# A minibinder interface with an HI0074 family protein

The target is a bacterial nucleotidyltransferase substrate binding protein of the HI0074 family, and the binder is a helical minibinder of 93 residues.

Target sequence: MRGKGVRWRQCFENFNKAYRMLMEAVEQYPALSTLEKEGMIQRFEYTFELAWKTLKDFLEAQGVDVPFPRDVLKTAYQYNLIDNGEIWLEMLESRNILAHTYNEERFYLAVEKIKNEFSPAITQTFRMLKEKYDE

Starting binder sequence: SDARRRFDITKLFRILLFRMGDRAEAAGDREAYEQMSRFEDVFFALLQADDASDEERADILNRLYADMSEVLAEHPDEEDARILRALRRLLAQ

Here is the predicted structure of the unmutated complex.
Amino acid sequence: MRGKGVRWRQCFENFNKAYRMLMEAVEQYPALSTLEKEGMIQRFEYTFELAWKTLKDFLEAQGVDVPFPRDVLKTAYQYNLIDNGEIWLEMLESRNILAHTYNEERFYLAVEKIKNEFSPAITQTFRMLKEKYDE
Amino acid sequence: SDARRRFDITKLFRILLFRMGDRAEAAGDREAYEQMSRFEDVFFALLQADDASDEERADILNRLYADMSEVLAEHPDEEDARILRALRRLLAQ
């Protein structure tokens, strides 16, 4: 029904909404309760999924068909849509943190990683896609 | 609590979607991955729906559960079955 340029823009609107919710939690850290920290991790997992899906839809609108997330990230790096390919692949490998976080040390490390490494990487790509969205 | 219940429902759906996607990617199965992605789109749209009633949310989640269960039954897996049982219990509350 809709063209591919419309599809990635709609996905970006969802990514934007998720991104803002994630950054709200990141900005309040460390003043978050335990449940709120779990919520921050869940917001990260959701935001990451929307980020790479927006990248996929953007590439598809450019005529580049890549169905799987690792290929999307590699291609997005080649197109300068992401700066730090290593961090993005790390996010992908970490994409289900809550299913595998069973102790306080791992929980704390995950929250720290999201705040200090993952959210800045997502922010860079958000800004790049926002520029494209506004064109 | 209701907040914990909603969080746990979200977590369990995400785990199932991740497992479906991971298996499809490992197999190079584009059709299976796109099917998982369609479930994921419904799930994420619900998470962002500010104006849906509790009844509407429950209805959509139950339909999503049923559709995913049917697909997962094509290749039975013990861990998927455990997750589906836990999810059914939470949705029934």

All structures and binding changes described here come from computational prediction, not from experiment.

The binder engages the site with two helices. Helix 1 runs from target E38 and Q42, past target R95 to A99, to target F68, P69 and R70. Helix 2 begins beside the target loop bearing D65 and P67, crosses target W52, K53 and E49, and reaches target Y46 and N14. Each trial is compared with the baseline, the best design so far, and its replacements are carried forward only if it improves on that design.

## The aromatic residues and their neighbours

Trial 1 makes the replacement Y33Q in helix 2, and the prediction would seem to leave affinity for the target far lower. The tyrosine rests against target W52, F68 and P69, whereas the glutamine variant cannot be placed reliably on the target. These ring-bearing residues probably need an aromatic partner of suitable shape.

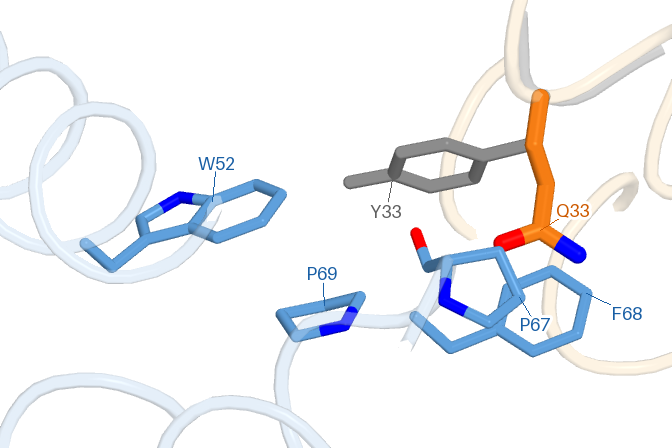
Y33Q laid onto the earlier pose, with the old side chain in gray, the new in orange, and target W52, P67, F68 and P69 in blue. Each close-up shows one of several predicted models, with close polar atoms joined by dashes; the description keeps to bonds found in a majority of the models.

In trial 2, F18N in helix 1 likely leaves complex formation unaffected. Phenylalanine lies against target R95 and N96; asparagine keeps only the N96 contact but adds a hydrogen bond to it. The polar interaction may compensate for the lost surface.

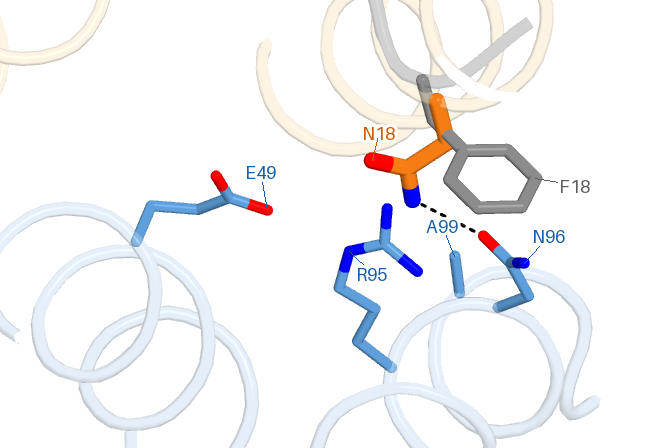
F18N beside target E49, R95, N96 and A99.

The F44V variant of trial 3 is predicted to be about as able to bind the target as the baseline. Valine preserves this helix 2 position's contacts with target Y46 and L50, but loses target E49 and a backbone hydrogen bond to Y46. Binder S37 gains a hydrogen bond to target K53. A smaller hydrophobic residue appears sufficient.

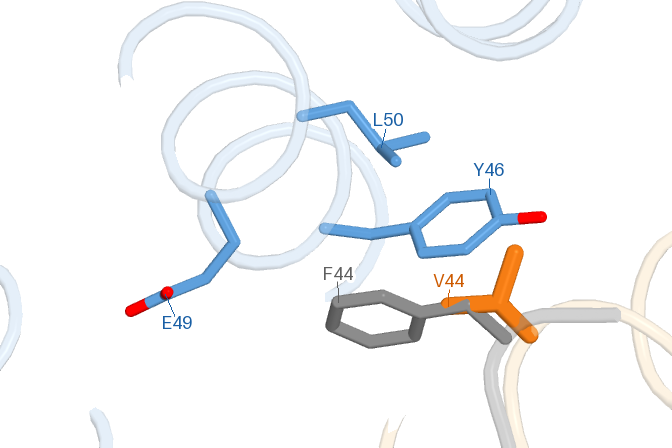
F44V with target Y46, E49 and L50.

Trial 4 combines E25L in helix 1 with E40D, D41Y and Q48W in helix 2, leaving a far weaker predicted binder. In the baseline, binder E25 forms a salt bridge with target R70, binder E40 and D41 pair with target K53, and binder Q48 hydrogen bonds to target N14 and Y46. The variant has no dependable binding geometry. Lost charge pairs and added bulk are both plausible causes, but no replacement can be singled out.

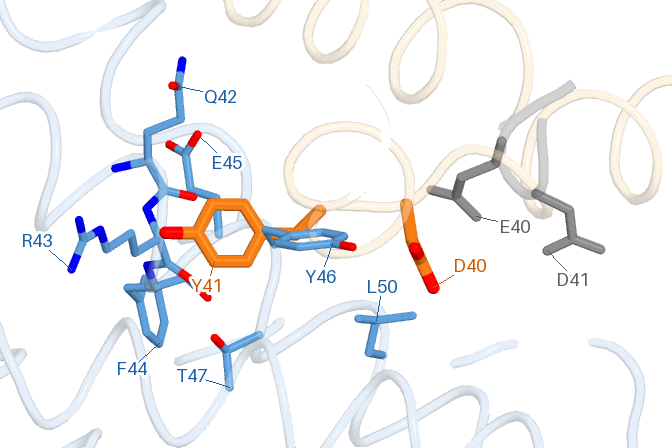
D41Y and E40D laid onto the earlier pose, with target Q42, E45, Y46 and L50.

In trial 5, it would seem that F44R leaves computed affinity lower. Arginine still reaches target Y46 and L50, but brings a positive charge close to target K53. Since valine is tolerated, the penalty probably comes from that charge more than from losing the ring.

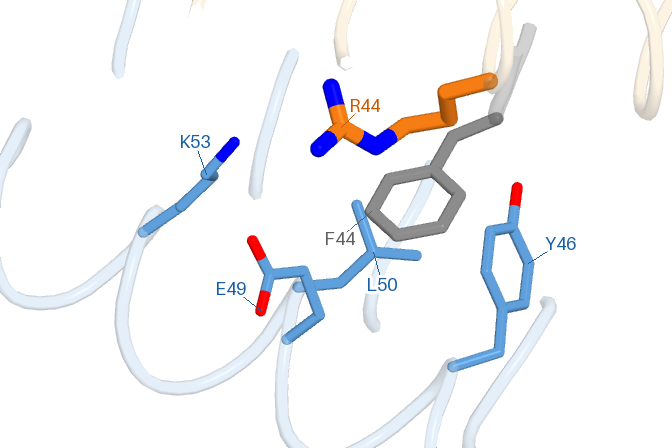
F44R among target Y46, E49, L50 and K53.

The combination of T10V, R30E, E40Q and I83T in trial 6 likely disfavors complex formation. Binder V10 only grazes target Q42, position 30 loses its salt bridge to target D65, and position 40 trades its salt bridge to target K53 for a hydrogen bond. Position 83, in helix 4, has no lasting target contact in either design. The lost charge pairs may outweigh new links from binder R14 to target E45 and binder S37 to target K53.

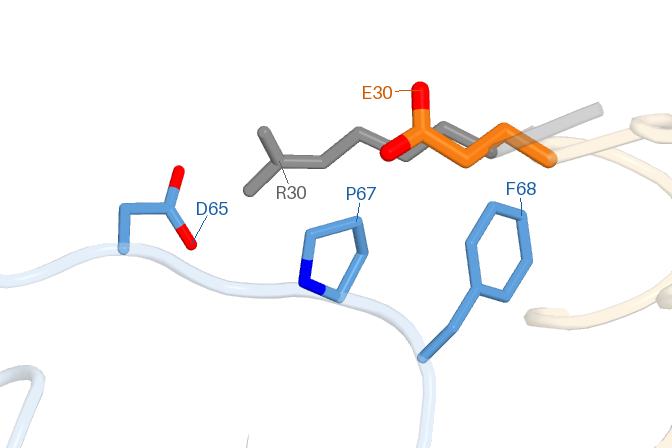
R30E beside target D65, P67 and F68.

## The middle of the site and the adjoining loop

The I15H variant of trial 7 is expected to bind the target about as well as the baseline. Either side chain extends from helix 1 to target A99, suggesting little preference there. The salt bridge from binder D22 to target R95 disappears without evident net cost.

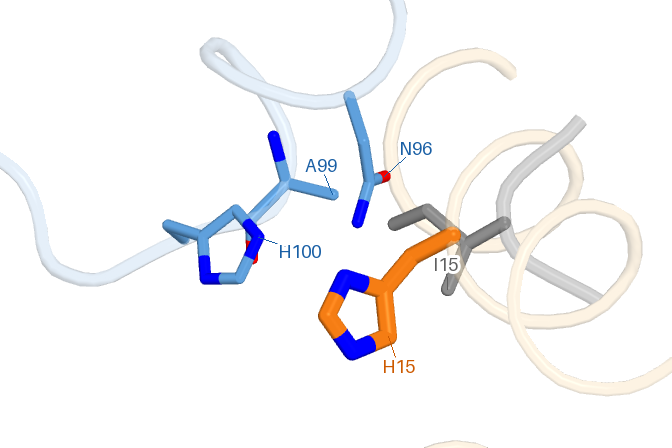
I15H near target N96, A99 and H100.

Trial 8 introduces R14L, I15Q, F18W and S37W, which leave a stronger predicted binder and form the new baseline. Binder L14 gives up arginine's salt bridge to target E49, while Q15 stays against target A99. Binder W18 keeps the contacts with target R95 and N96, extends to target E45 and E49, and hydrogen bonds to E49. Where serine scarcely reached target K53, binder W37 covers target W52, K53, K56 and P67. Tryptophan's broad ring and hydrogen bond donor seem well suited to position 18, although this trial cannot apportion credit.

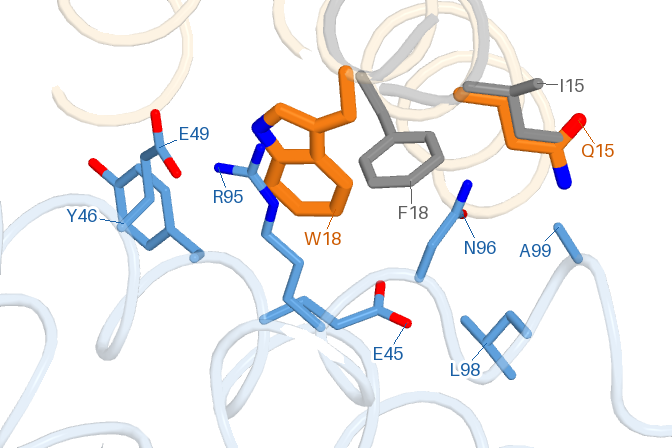
F18W and I15Q with target E45, E49, R95, N96 and A99.

In trial 9, Y33W would seem to leave modelled affinity far lower. Tryptophan retains the contacts with target W52, F68 and P69 and adds a hydrogen bond to the backbone of target P67, while binder E25 loses its bond to the backbone of target R70. These contacts do not explain so large a penalty. Taken with Y33Q, the result suggests a close fit to tyrosine.

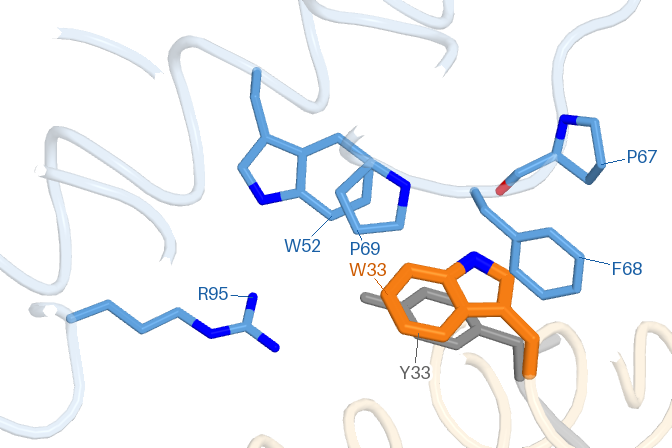
Y33W against target W52, P67, F68 and P69.

W18N, in trial 10, likely disfavors complex formation to a large degree. Asparagine touches target R95 and N96 and hydrogen bonds to the latter, but no longer reaches target E45 or E49. Binder Q48 also loses hold of target Y46. Asparagine was tolerated in trial 2, when binder R14 still paired with E49; with leucine at 14, the interface may depend on W18 to engage that glutamate.

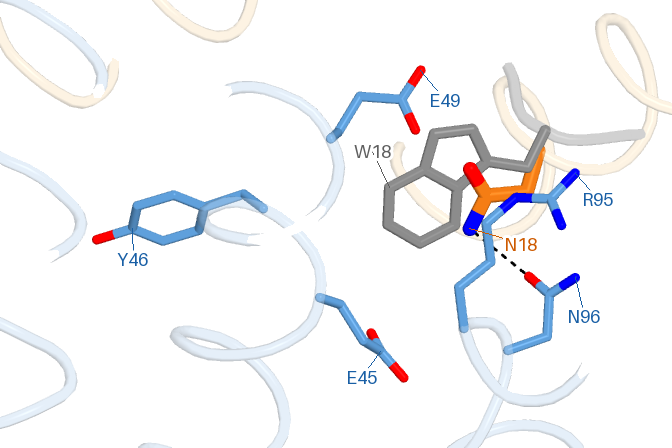
W18N with target E45, E49, R95 and N96.

The trial 11 variant, carrying T10I, L14M, E25D and R30M, is predicted to be less able to bind the target. Binder I10 still meets target Q42, while M14 makes no consistent contact. The shorter D25 keeps target F68 but loses P69 and R70, and M30 keeps target P67 but cannot form the salt bridge to D65. That bridge is also absent in trial 6, which suggests it matters, though neither trial isolates it.

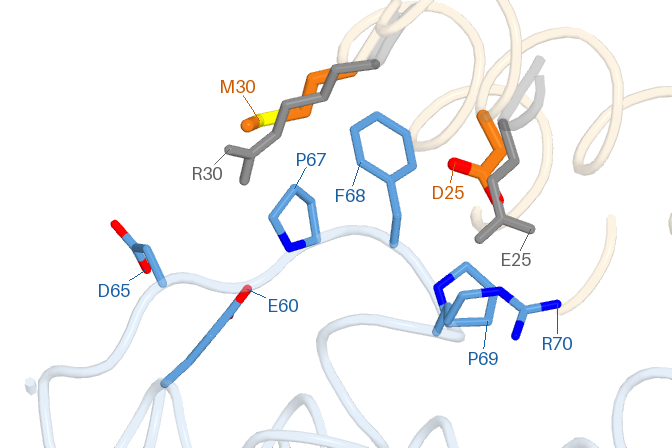
E25D and R30M along target D65, P67, F68, P69 and R70.

## Helix 2 and the loop before it

In trial 12, W37D leaves a stronger predicted binder and is carried into the baseline. Tryptophan's broad contact with target W52, K53, K56 and P67 gives way to a salt bridge with K53. Complementary charge appears to be worth more than buried surface beside these lysines. A replacement inherited from a successful combination can thus still be improved.

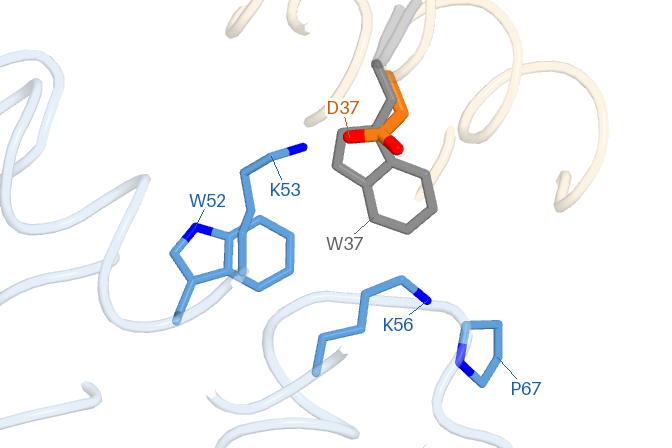
W37D facing target W52, K53, K56 and P67.

It would seem that D29W, made in a binder loop in trial 13, leaves computed affinity lower. Both side chains merely brush target F68, so the larger one adds no substantial contact. Elsewhere, binder Q48 loses a hydrogen bond to target N14, but the local contacts offer no clear explanation.

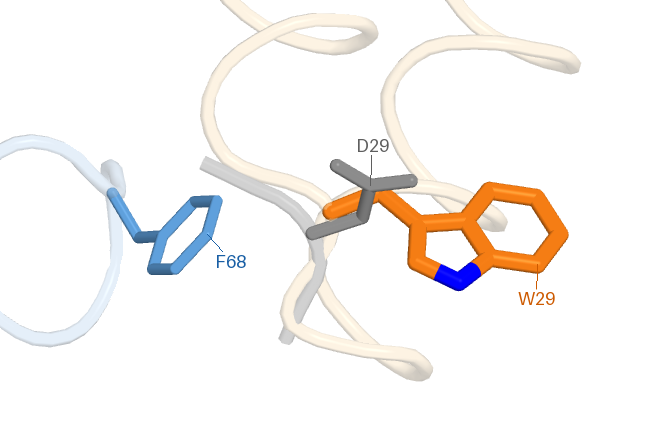
D29W near target F68.

In trial 14, Q48F likely favors complex formation, and it joins the baseline. Glutamine hydrogen bonds to target N14 and Y46, whereas phenylalanine settles among target N14, K17, A18, Y46 and L50. Burying a ring against this partly nonpolar patch probably yields more than hydrogen bonds that must compete with water.

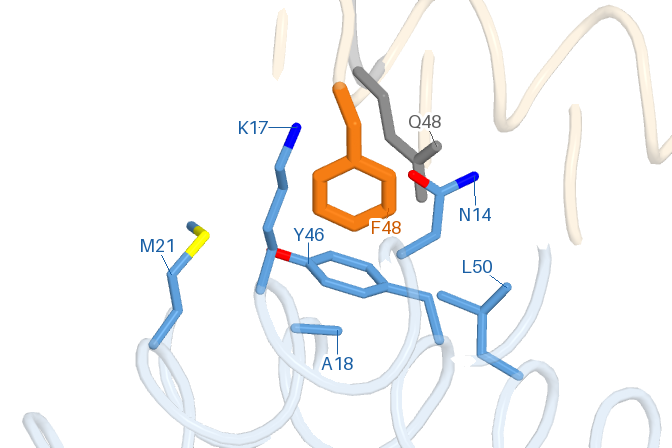
Q48F among target N14, K17, A18, M21, Y46 and L50.

## The far half of helix 1

The Q15E variant of trial 15 is expected to be about as able to bind the target as the baseline. Glutamine rests on target A99, while glutamate only skims N96 and A99, and binder L14 gains contact with target Y46. As with histidine, position 15 appears permissive.

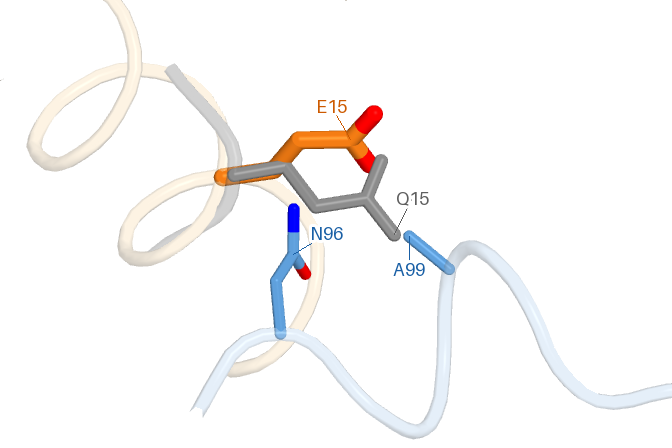
Q15E beside target N96 and A99.

In trial 16, D22N leaves a roughly equally good binder in the prediction. The salt bridge to target R95 becomes a hydrogen bond. This agrees with trial 7 in suggesting that the charge pair is dispensable.

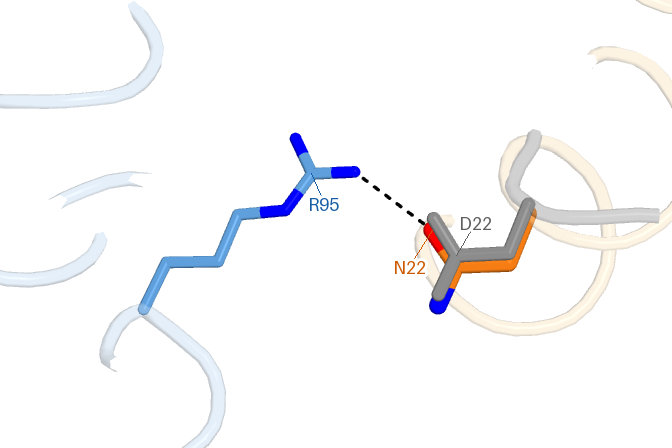
D22N opposite target R95.

In trial 17, E25Y would seem to leave modelled affinity about where it was. Glutamate touches target F68 and P69 and holds target R70 through a salt bridge and a backbone hydrogen bond; tyrosine retains only F68. Aromatic contact may compensate, or the R70 interactions may contribute little. Either way, their loss is not a sufficient explanation for earlier penalties.

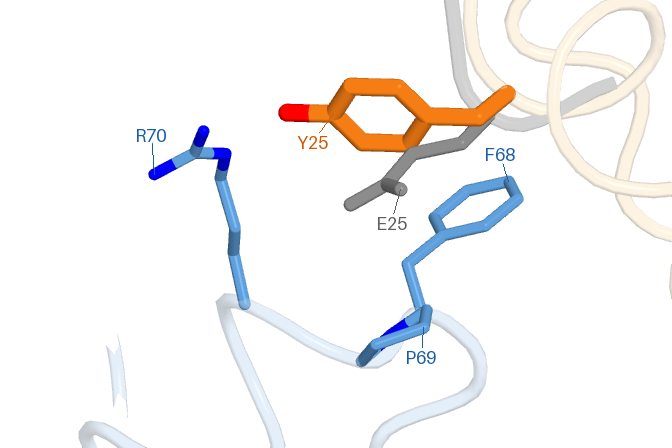
E25Y with target F68, P69 and R70.

## The interface as a whole

The best design is the baseline established in trial 14. It differs from the start by R14L, I15Q, F18W, S37D and Q48F, and is predicted to bind far better, through a confidently modelled interface.

Final binder sequence: SDARRRFDITKLFLQLLWRMGDRAEAAGDREAYEQMDRFEDVFFALLFADDASDEERADILNRLYADMSEVLAEHPDEEDARILRALRRLLAQ

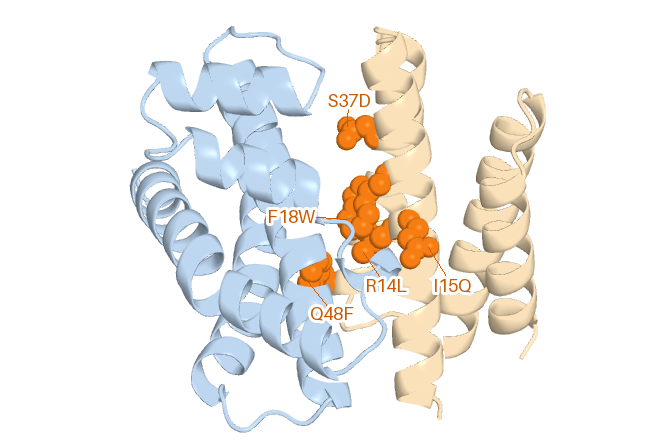
The final complex, with the target in pale blue, the binder in pale orange and the side chains that differ from the start as orange spheres.

The predictions favor aromatic anchors at binder positions 18, 33 and 48. Tryptophan at 18 spans target E45, E49, R95 and N96 and hydrogen bonds to E49. Tyrosine at 33 fits target W52, F68 and P69, and phenylalanine at 48 covers the patch around target A18, Y46 and L50. Position 44 suits a hydrophobic residue, either phenylalanine or valine.

They also favor negative charge facing target K53, most clearly aspartate at binder position 37, which in the final model pairs with target R7 as well. Binder E40 and D41, and the pairing of binder R30 with target D65, seem worth keeping, though that evidence comes from combined replacements. Binder positions 15, 22 and 25 accept the single replacements tried, while binder R4, F7, K11 and L47 make contacts whose importance is untested.

The predictions argue against glutamine or tryptophan at binder position 33, arginine at 44, tryptophan at 29, and asparagine at 18 once the arginine at 14 is gone.